The target is a phage protein from Ruminiclostridium.

Target sequence: MVNSIIDAIASKLGEELGEGFTIYKEVQEQGLDIPCFFIFLRTSNQKKMIGRRYFREQQFTVEYHPGTDSRKAEINDMIDRLNEILEYVTADGDLYRGTKMNCEAADGILRFYVNYNYYVYRQDEAADTMGSAEISSGIKND

Starting minibinder sequence: DKRRVEQAKEFFLYALADKDSDEYQEEKQHLIKLLKKYGLDPEKVLSDLEKQYEKEVDEDLKNNQ

Predicted complex (target, then binder):
């Protein structure tokens, strides 16, 4: 799920901003192609709800490295755009709403934070200890 | 947007599992705001979703017995 949301953020940035930005999902050992984005999970929390339901609170960072000309102006413009662009993303056909958006700019870099939270339903597997995707329903009643 | 309303309904439906949670109140208020924006009746939509939740819980209990 986390990686699918990271990919959804990257896709949304590409759709809305076009081809002028390199998007990284891993640490780079070489020099960066700027302007660019890094996208990664910052924090993850899971809260048990009643029954078999869990709430996952997932905070992502969209780190923007502006170009060389007007860095402060580019950062300010990008803040406005990200607040709109990241309002919704689609991961594996499902729509996720961006919440708790906030950001900070330091050392010429923008770090934009957004939550894409979701609910999970955990179904208990039957006593039949199933481990393969080919196995039918795990409910077993003897 | 129809997709946004449907996403908000789905999340509210899951949040009904714990009405005492902050998440429930946040999902509820977001759904109400969105329904009002699109001219839909929040009381009716919320009532229908609560009935749907109760039905789904009953089905879950039957399947896990």
């Amino acid at each position: 799920m986390v990686n699918s949301i990271i990919d959804a953020i990257a896709s949304k940035l590409g759709e809305e901003l076009g081809e002028g930005f390199t998007i990284y999902k891993e640490v780079q050992e070489q020099g960066l192609d700027i302007p660019c984005f890094f996208i990664f999970l910052r924090t993850s929390n899971q809260k048990k709800m009643i029954g078999r339901r869990y709430f996952r609170e997932q905070q992502f960072t969209v780190e923007y490295h502006p170009g060389t000309d007007s860095r402060k102006a580019e950062i300010n413009d990008m803040i406005d755009r990200l607040n709109e662009i990241l309002e919704y993303v689609t991961a594996d056909g499902d729509l996720y709403r961006g919440t708790k958006m906030n950001c900070e700019a330091a050392d010429g870099i923008l770090r934009f934070y957004v939550n894409y939270n979701y609910y999970v339903y955990r179904q208990d597997e039957a006593a039949d200890t199933m481990g393969s995707a080919e196995i039918s329903s795990g409910i077993k009643n003897d | 947007d129809k997709r946004r309303v449907e996403q908000a309904k789905e999340f509210f439906l899951y949040a009904l599992a714990d009405k005492d949670s902050d998440e429930y109140q946040e999902e509820k208020q977001h759904l109400i705001k969105l329904l009002k924006k699109y001219g839909l009746d929040p009381e009716k939509v919320l009532s229908d979703l609560e009935k749907q939740y109760e039905k789904e819980v009953d089905e879950d209990l039957k399947n896990n017995q």

All structures and binding effects described here were inferred by computation, not observed in experiments.

The first trial, p.Asp18Asn, left predicted binding about the same. Neither version could be placed reliably on the target, so removing this loop charge revealed little. The starting design remained the template, the design on which each change was made and against which it was judged.

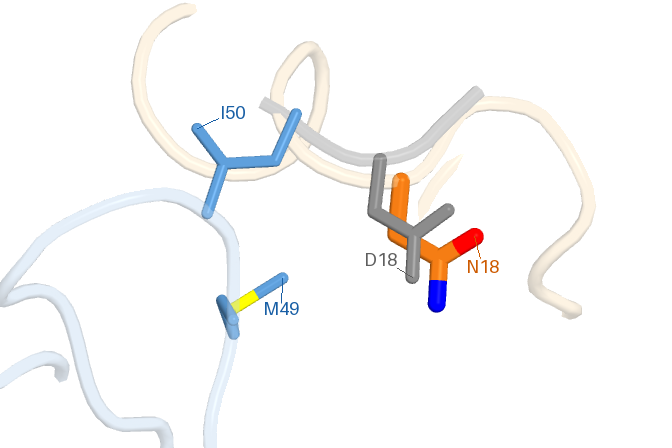
p.Asp18Asn with target Met49 and Ile50; in the close-ups, old side chains are gray, new ones orange and target residues blue. Dashes in these pictures mark polar contacts in a single prediction; only those that persist from model to model count as bonds in the text.

With p.Arg4Lys, the score was again essentially unchanged. This exchange in helix 1 preserved the positive charge, and the binder's placement stayed uncertain.

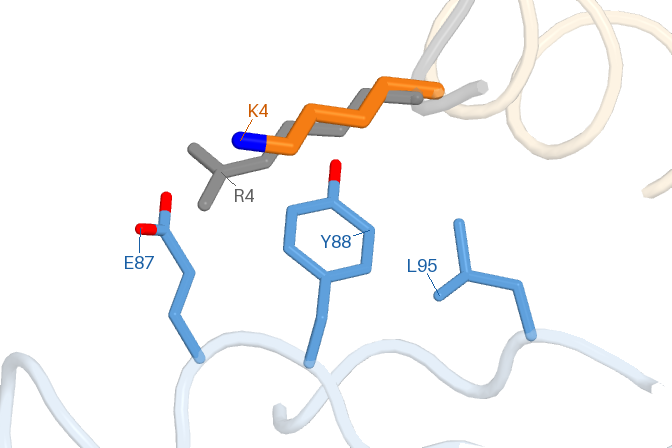
p.Arg4Lys with target Glu87, Tyr88 and Leu95.

The change p.Glu27Val was predicted to boost binding and entered the template. The binder now had a credible position, with Val27 in helix 2 just grazing target Arg97. So slight a contact hardly explained the gain, although a small hydrophobic residue may have suited the binder's own packing.

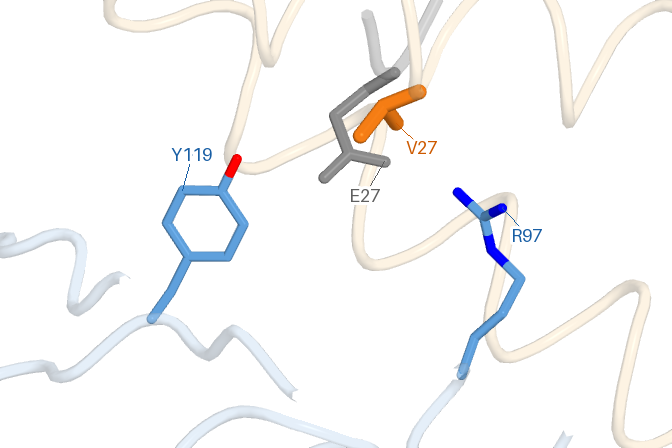
p.Glu27Val with target Arg97 and Tyr119.

The p.Ala17Glu variant was expected to be a stronger binder and became the template. Ala17 in helix 1 had rested against target Met49. Glutamate kept that contact, reached Ile50 and hydrogen-bonded to its backbone, probably using its methylenes for packing and its carboxylate as an anchor. Binder Arg4 also met target Leu95, while binder Asp60 gave up a salt bridge to Arg53 and a hydrogen bond to Tyr121.

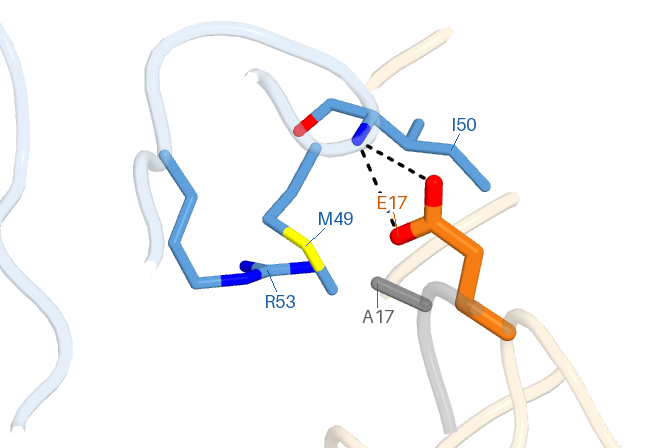
p.Ala17Glu with target Met49, Ile50 and Arg53.

Introducing p.His30Asp was predicted to diminish binding sharply. His30 in helix 2 had hydrogen-bonded to target Tyr88 and lain against Arg97; with aspartate, the complex could no longer be modelled with confidence. A nearby arginine was evidently not enough to make an acid welcome.

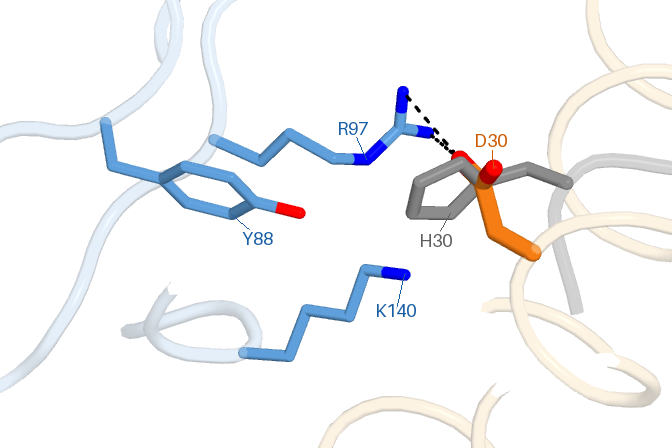
p.His30Asp with target Tyr88, Arg97 and Lys140.

The pair p.Glu17Leu/p.Asp18Arg was far inferior by the score. No dependable binding position remained. Leucine could not reproduce the Glu17 hydrogen bond to the backbone of target Ile50, a plausible cause. Asp18 had made no lasting target contact, but its charge reversal could also have contributed.

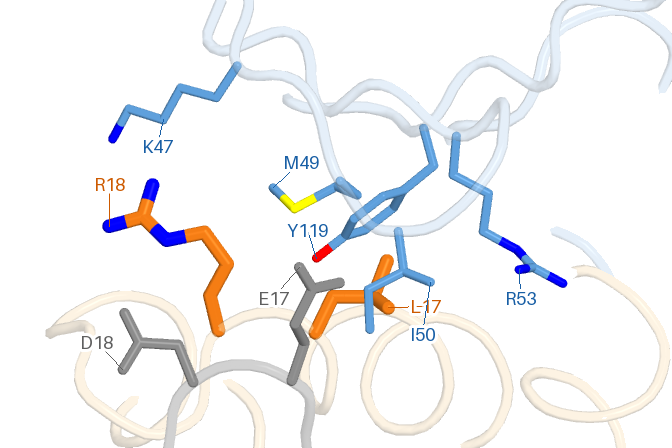
p.Glu17Leu/p.Asp18Arg with target Lys47, Met49, Ile50, Arg53 and Tyr119.

Together, p.Arg4Lys/p.Gln7His/p.Phe11His/p.Ala15Ser made little difference to predicted binding and were not retained. Along helix 1, Lys4 kept target Tyr88 but lost Leu95, while His7 sat more firmly against Leu95 and Arg97 than glutamine had. His11 kept Tyr119 but lost Asn117, and Ser15 brushed Tyr119 as alanine had. Binder Glu23 also no longer lay close to the like charge of target Glu57. Gains and losses may have cancelled.

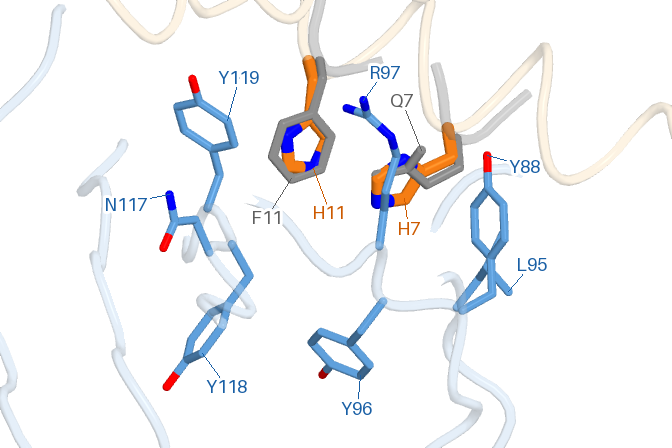
p.Phe11His and p.Gln7His with target Tyr88, Leu95, Tyr96, Arg97 and Asn117 to Tyr119.

Combining p.Gln7Leu/p.His30Asn gave a design superior by the score, and both changes were carried forward. Gln7 had only skimmed target Tyr88, Leu95 and Arg97, whereas leucine nestled against Leu95, Tyr96 and Arg97. Asn30 stayed against Arg97 without histidine's hydrogen bond to Tyr88. Better hydrophobic packing at position 7 was an attractive explanation, though neither change was tested alone.

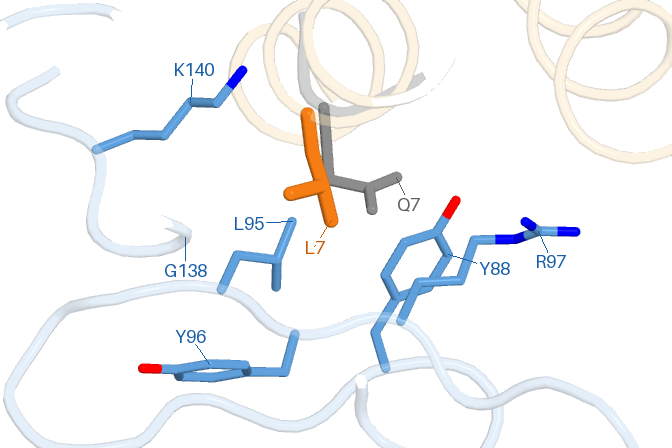
p.Gln7Leu with target Tyr88, Leu95, Tyr96, Arg97, Gly138 and Lys140.

On this template, p.Asp18Met was expected to yield a much weaker binder. Methionine gave the loop a new contact with target Met49, but the binder shifted. Its Tyr14 gained target Phe55, while its Phe11 lost Phe55, Asn117 and Tyr119. In this setting, the new contact apparently came at the expense of more valuable aromatic packing.

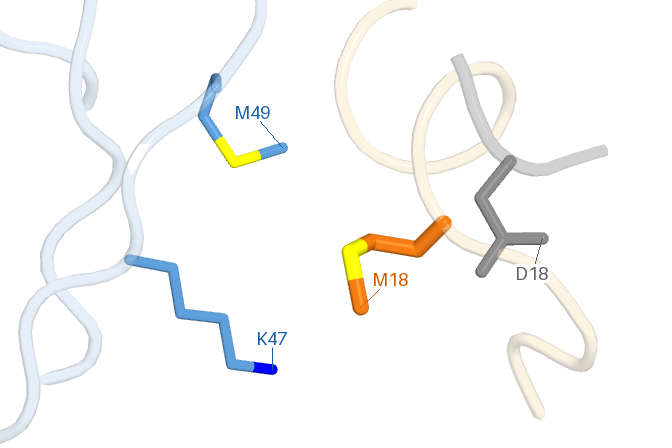
p.Asp18Met with target Lys47 and Met49.

For p.Leu13Ile/p.Asn30Asp, predicted binding fell steeply. Neither residue at position 13 in helix 1 engaged the target consistently. Asp30 formed a salt bridge with target Arg97, but binder Glu26 lost its own, suggesting that the two acids competed for one partner. This echoed the earlier Asp30 result, although β-branched isoleucine may also have strained its helix.

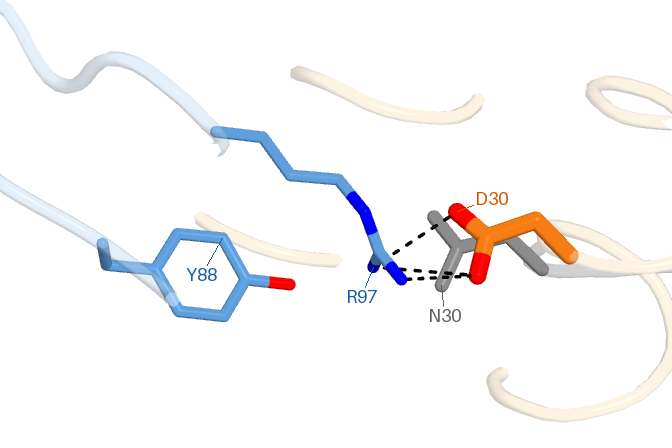
p.Asn30Asp with target Tyr88 and Arg97.

The single change p.Arg4Asn was predicted to diminish binding greatly. Arg4 had lain against target Tyr88 and Leu95, and with asparagine the binder's position became uncertain. The short amide probably lacked the reach to cover this hydrophobic patch.

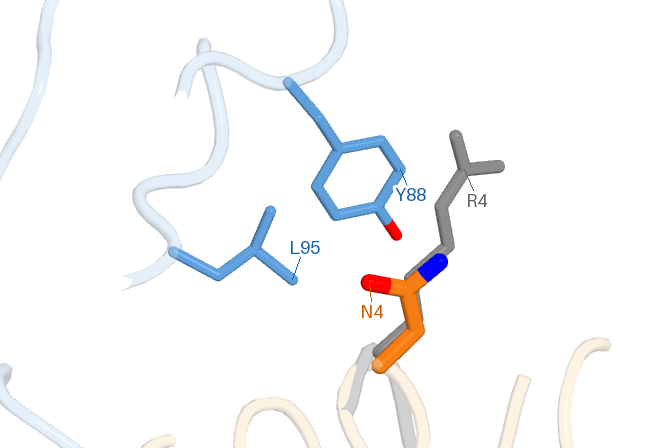
p.Arg4Asn, with the variant laid onto the earlier design's pose, beside target Tyr88 and Leu95.

At the same position, p.Arg4Glu scored about level with the template, which kept its arginine. Glutamate still leaned on target Tyr88, though not on Leu95. Since lysine had also been tolerated, side-chain length, and perhaps helix propensity, seemed to matter more than charge.

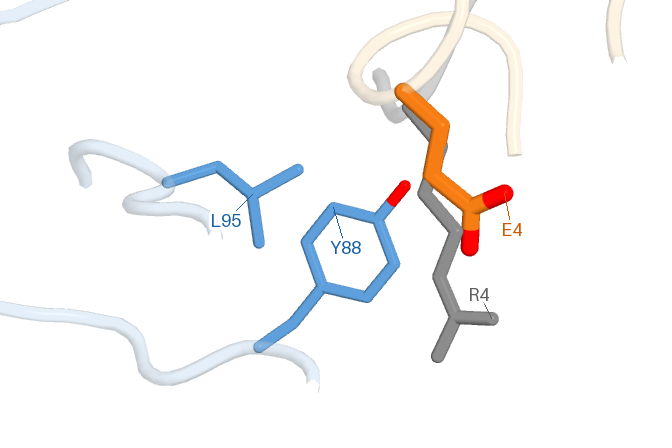
p.Arg4Glu with target Tyr88 and Leu95.

The p.Asn30Tyr design was inferior by the score. Tyrosine kept the contact with target Arg97 and restored a hydrogen bond to Tyr88, but binder Arg4 lost Leu95. The larger ring may have disturbed the neighbouring packing by more than the hydrogen bond was worth.

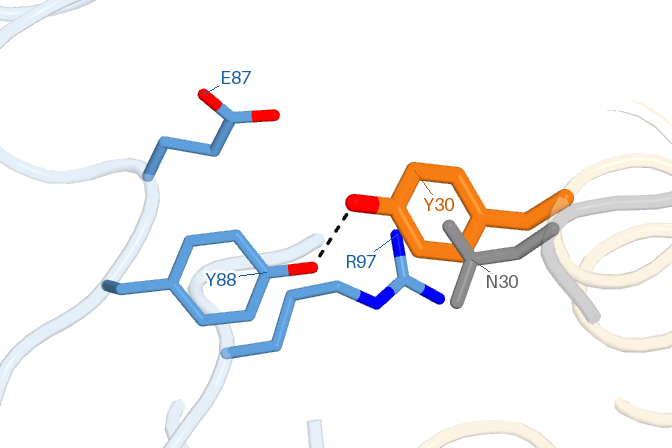
p.Asn30Tyr with target Glu87, Tyr88 and Arg97.

Applying p.Glu59Gln/p.Asn64Ser had no appreciable predicted effect, and the template stood. Position 59 in helix 3 and position 64 in the terminal loop made no persistent target contact before or after, consistent with their tolerance of mild polar exchanges.

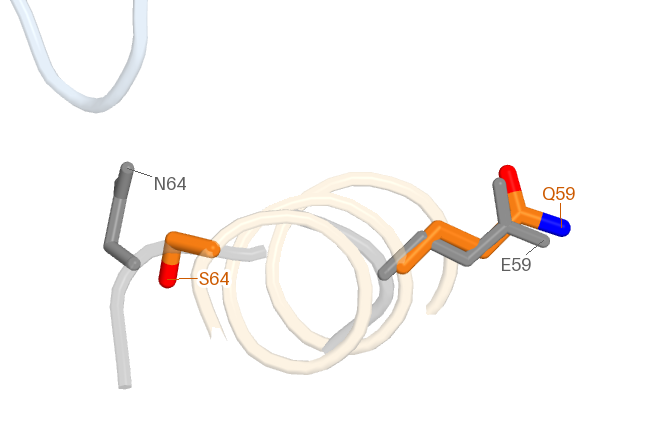
p.Asn64Ser and p.Glu59Gln, with the old binder laid onto the new pose and no target residue near enough to draw.

With p.Glu17Val/p.Asn30Tyr, the design was expected to be a far weaker binder. Tyr30 again met target Tyr88 and Arg97. Val17 retained Met49 but lost both the packing and the backbone hydrogen bond at Ile50. The drop exceeded that for Tyr30 alone, supporting the value of glutamate's reach and polar tip.

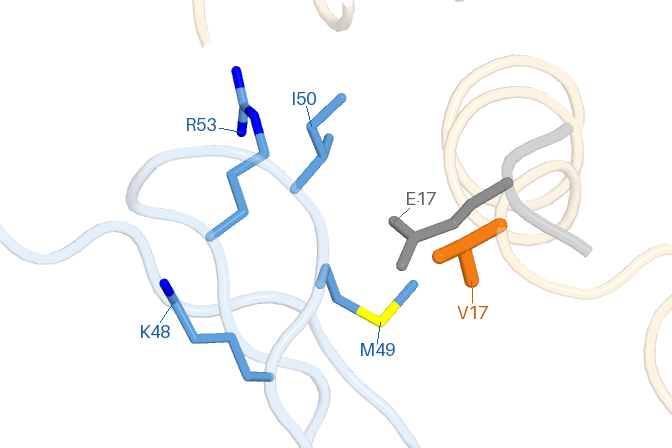
p.Glu17Val with target Lys48, Met49, Ile50 and Arg53.

The combination p.Phe11His/p.Asp18Met/p.Glu26Asp/p.Asp60Tyr was predicted to boost binding and became the template. His11 retained only target Tyr119 of phenylalanine's partners, while Met18 lay against Met49 and Phe55. Asp26 in helix 2 preserved the salt bridge to Arg97. In helix 3, Tyr60 covered target Ile50 and Gly51, which aspartate had merely brushed.

The binder also moved, bringing its Val57 onto target Ile50. Its Glu23 traded a salt bridge with target Lys100 for packing against Phe55 and a hydrogen bond to Asn117. Met18 had been costly alone, so its new companions may have accommodated the shift, but no single change could be credited.

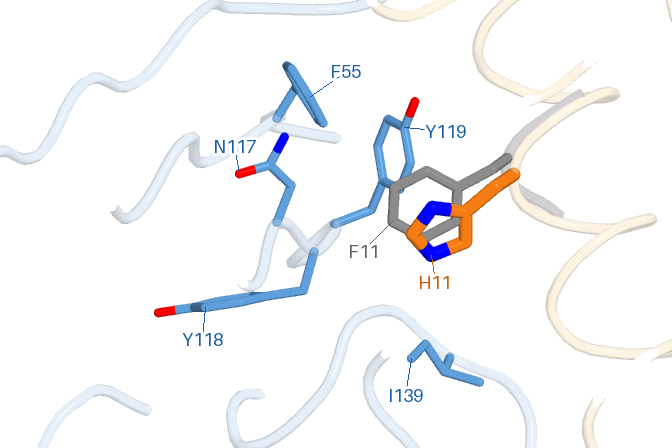
p.Phe11His with target Phe55, Asn117, Tyr118, Tyr119 and Ile139.

Making p.Tyr14Trp was predicted to diminish binding severely. Tyr14 in helix 1 had fitted against target Arg53 and Tyr119 and hydrogen-bonded to Tyr121. Tryptophan kept Tyr119, adding a backbone hydrogen bond there, but lost the other two partners, and binder His11 left Tyr119. New contacts from binder Leu7 to Tyr88 and Arg97, and a salt bridge from binder Glu56 to Arg53, did not compensate. The site seemed to favor tyrosine's smaller ring and hydroxyl.

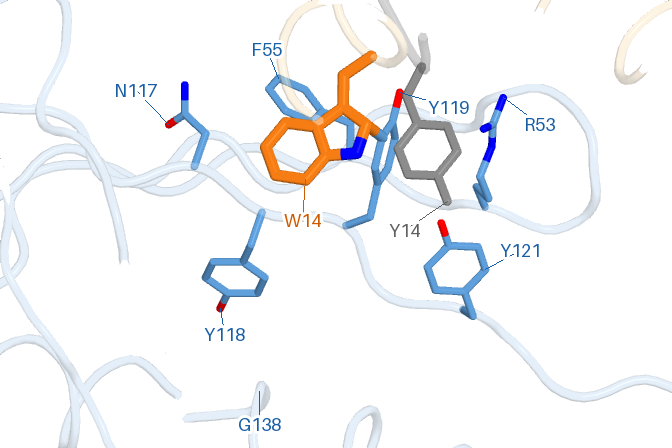
p.Tyr14Trp with target Arg53, Phe55, Asn117 to Tyr119, Tyr121 and Gly138.

The set p.Tyr14Trp/p.Ala15Asp/p.Asn30Lys/p.Tyr60Ser was far inferior by the score. The binder had no reliable placement. Besides repeating the costly tryptophan, it introduced an acid near target Tyr119, set a positive charge beside Arg97 and removed the ring covering Ile50 and Gly51. Their separate effects could not be resolved.

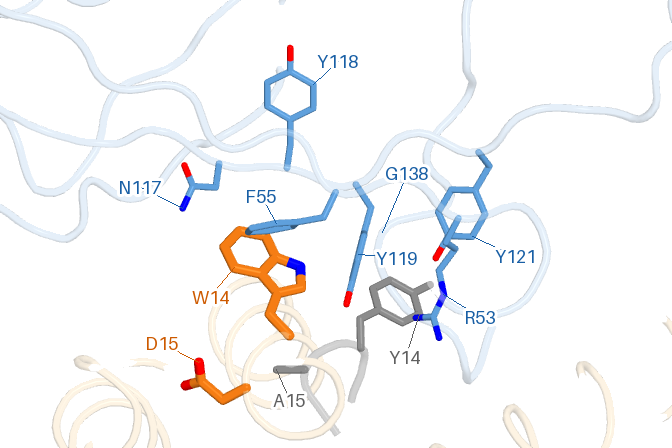
p.Tyr14Trp/p.Ala15Asp with target Arg53, Phe55, Asn117 to Tyr119, Tyr121 and Gly138.

The best design overall came from the sixteenth trial and carried p.Gln7Leu/p.Phe11His/p.Ala17Glu/p.Asp18Met/p.Glu26Asp/p.Glu27Val/p.His30Asn/p.Asp60Tyr. It was far superior to the start by the score, and its interface was modelled with confidence.

Final sequence: DKRRVELAKEHFLYALEMKDSDEYQDVKQNLIKLLKKYGLDPEKVLSDLEKQYEKEVDEYLKNNQ

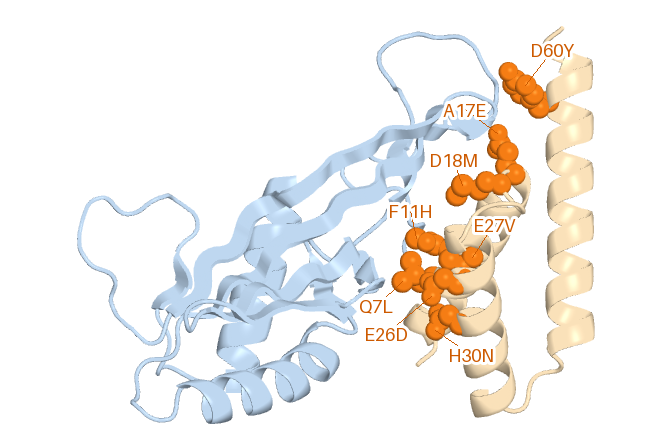
The final complex, with the target pale blue, the binder pale orange and side chains that differ from the start as orange spheres.

For this target, the predictions favored a helix 1 with a long side chain at position 4 against target Tyr88, leucine at 7 against Leu95 and Tyr96, and a ring at 11 against Tyr119. The clearest preferences were for binder Tyr14, meeting target Arg53, Tyr119 and Tyr121, and binder Glu17, reaching the Ile50 backbone. In helix 2, they favored Val27, an acid at 26 and a compact neutral residue at 30 beside target Arg97, with binder Asp22 pairing with Lys100. Binder Met18, Val57 and Tyr60 added hydrophobic cover around target Met49, Ile50 and Phe55, though methionine was favored only with accompanying changes.

The predictions argued against asparagine at binder position 4, tryptophan at 14, aliphatic replacements for Glu17, and aspartate or tyrosine at 30. An added salt bridge or hydrogen bond was often a poor bargain when established contacts were lost with it.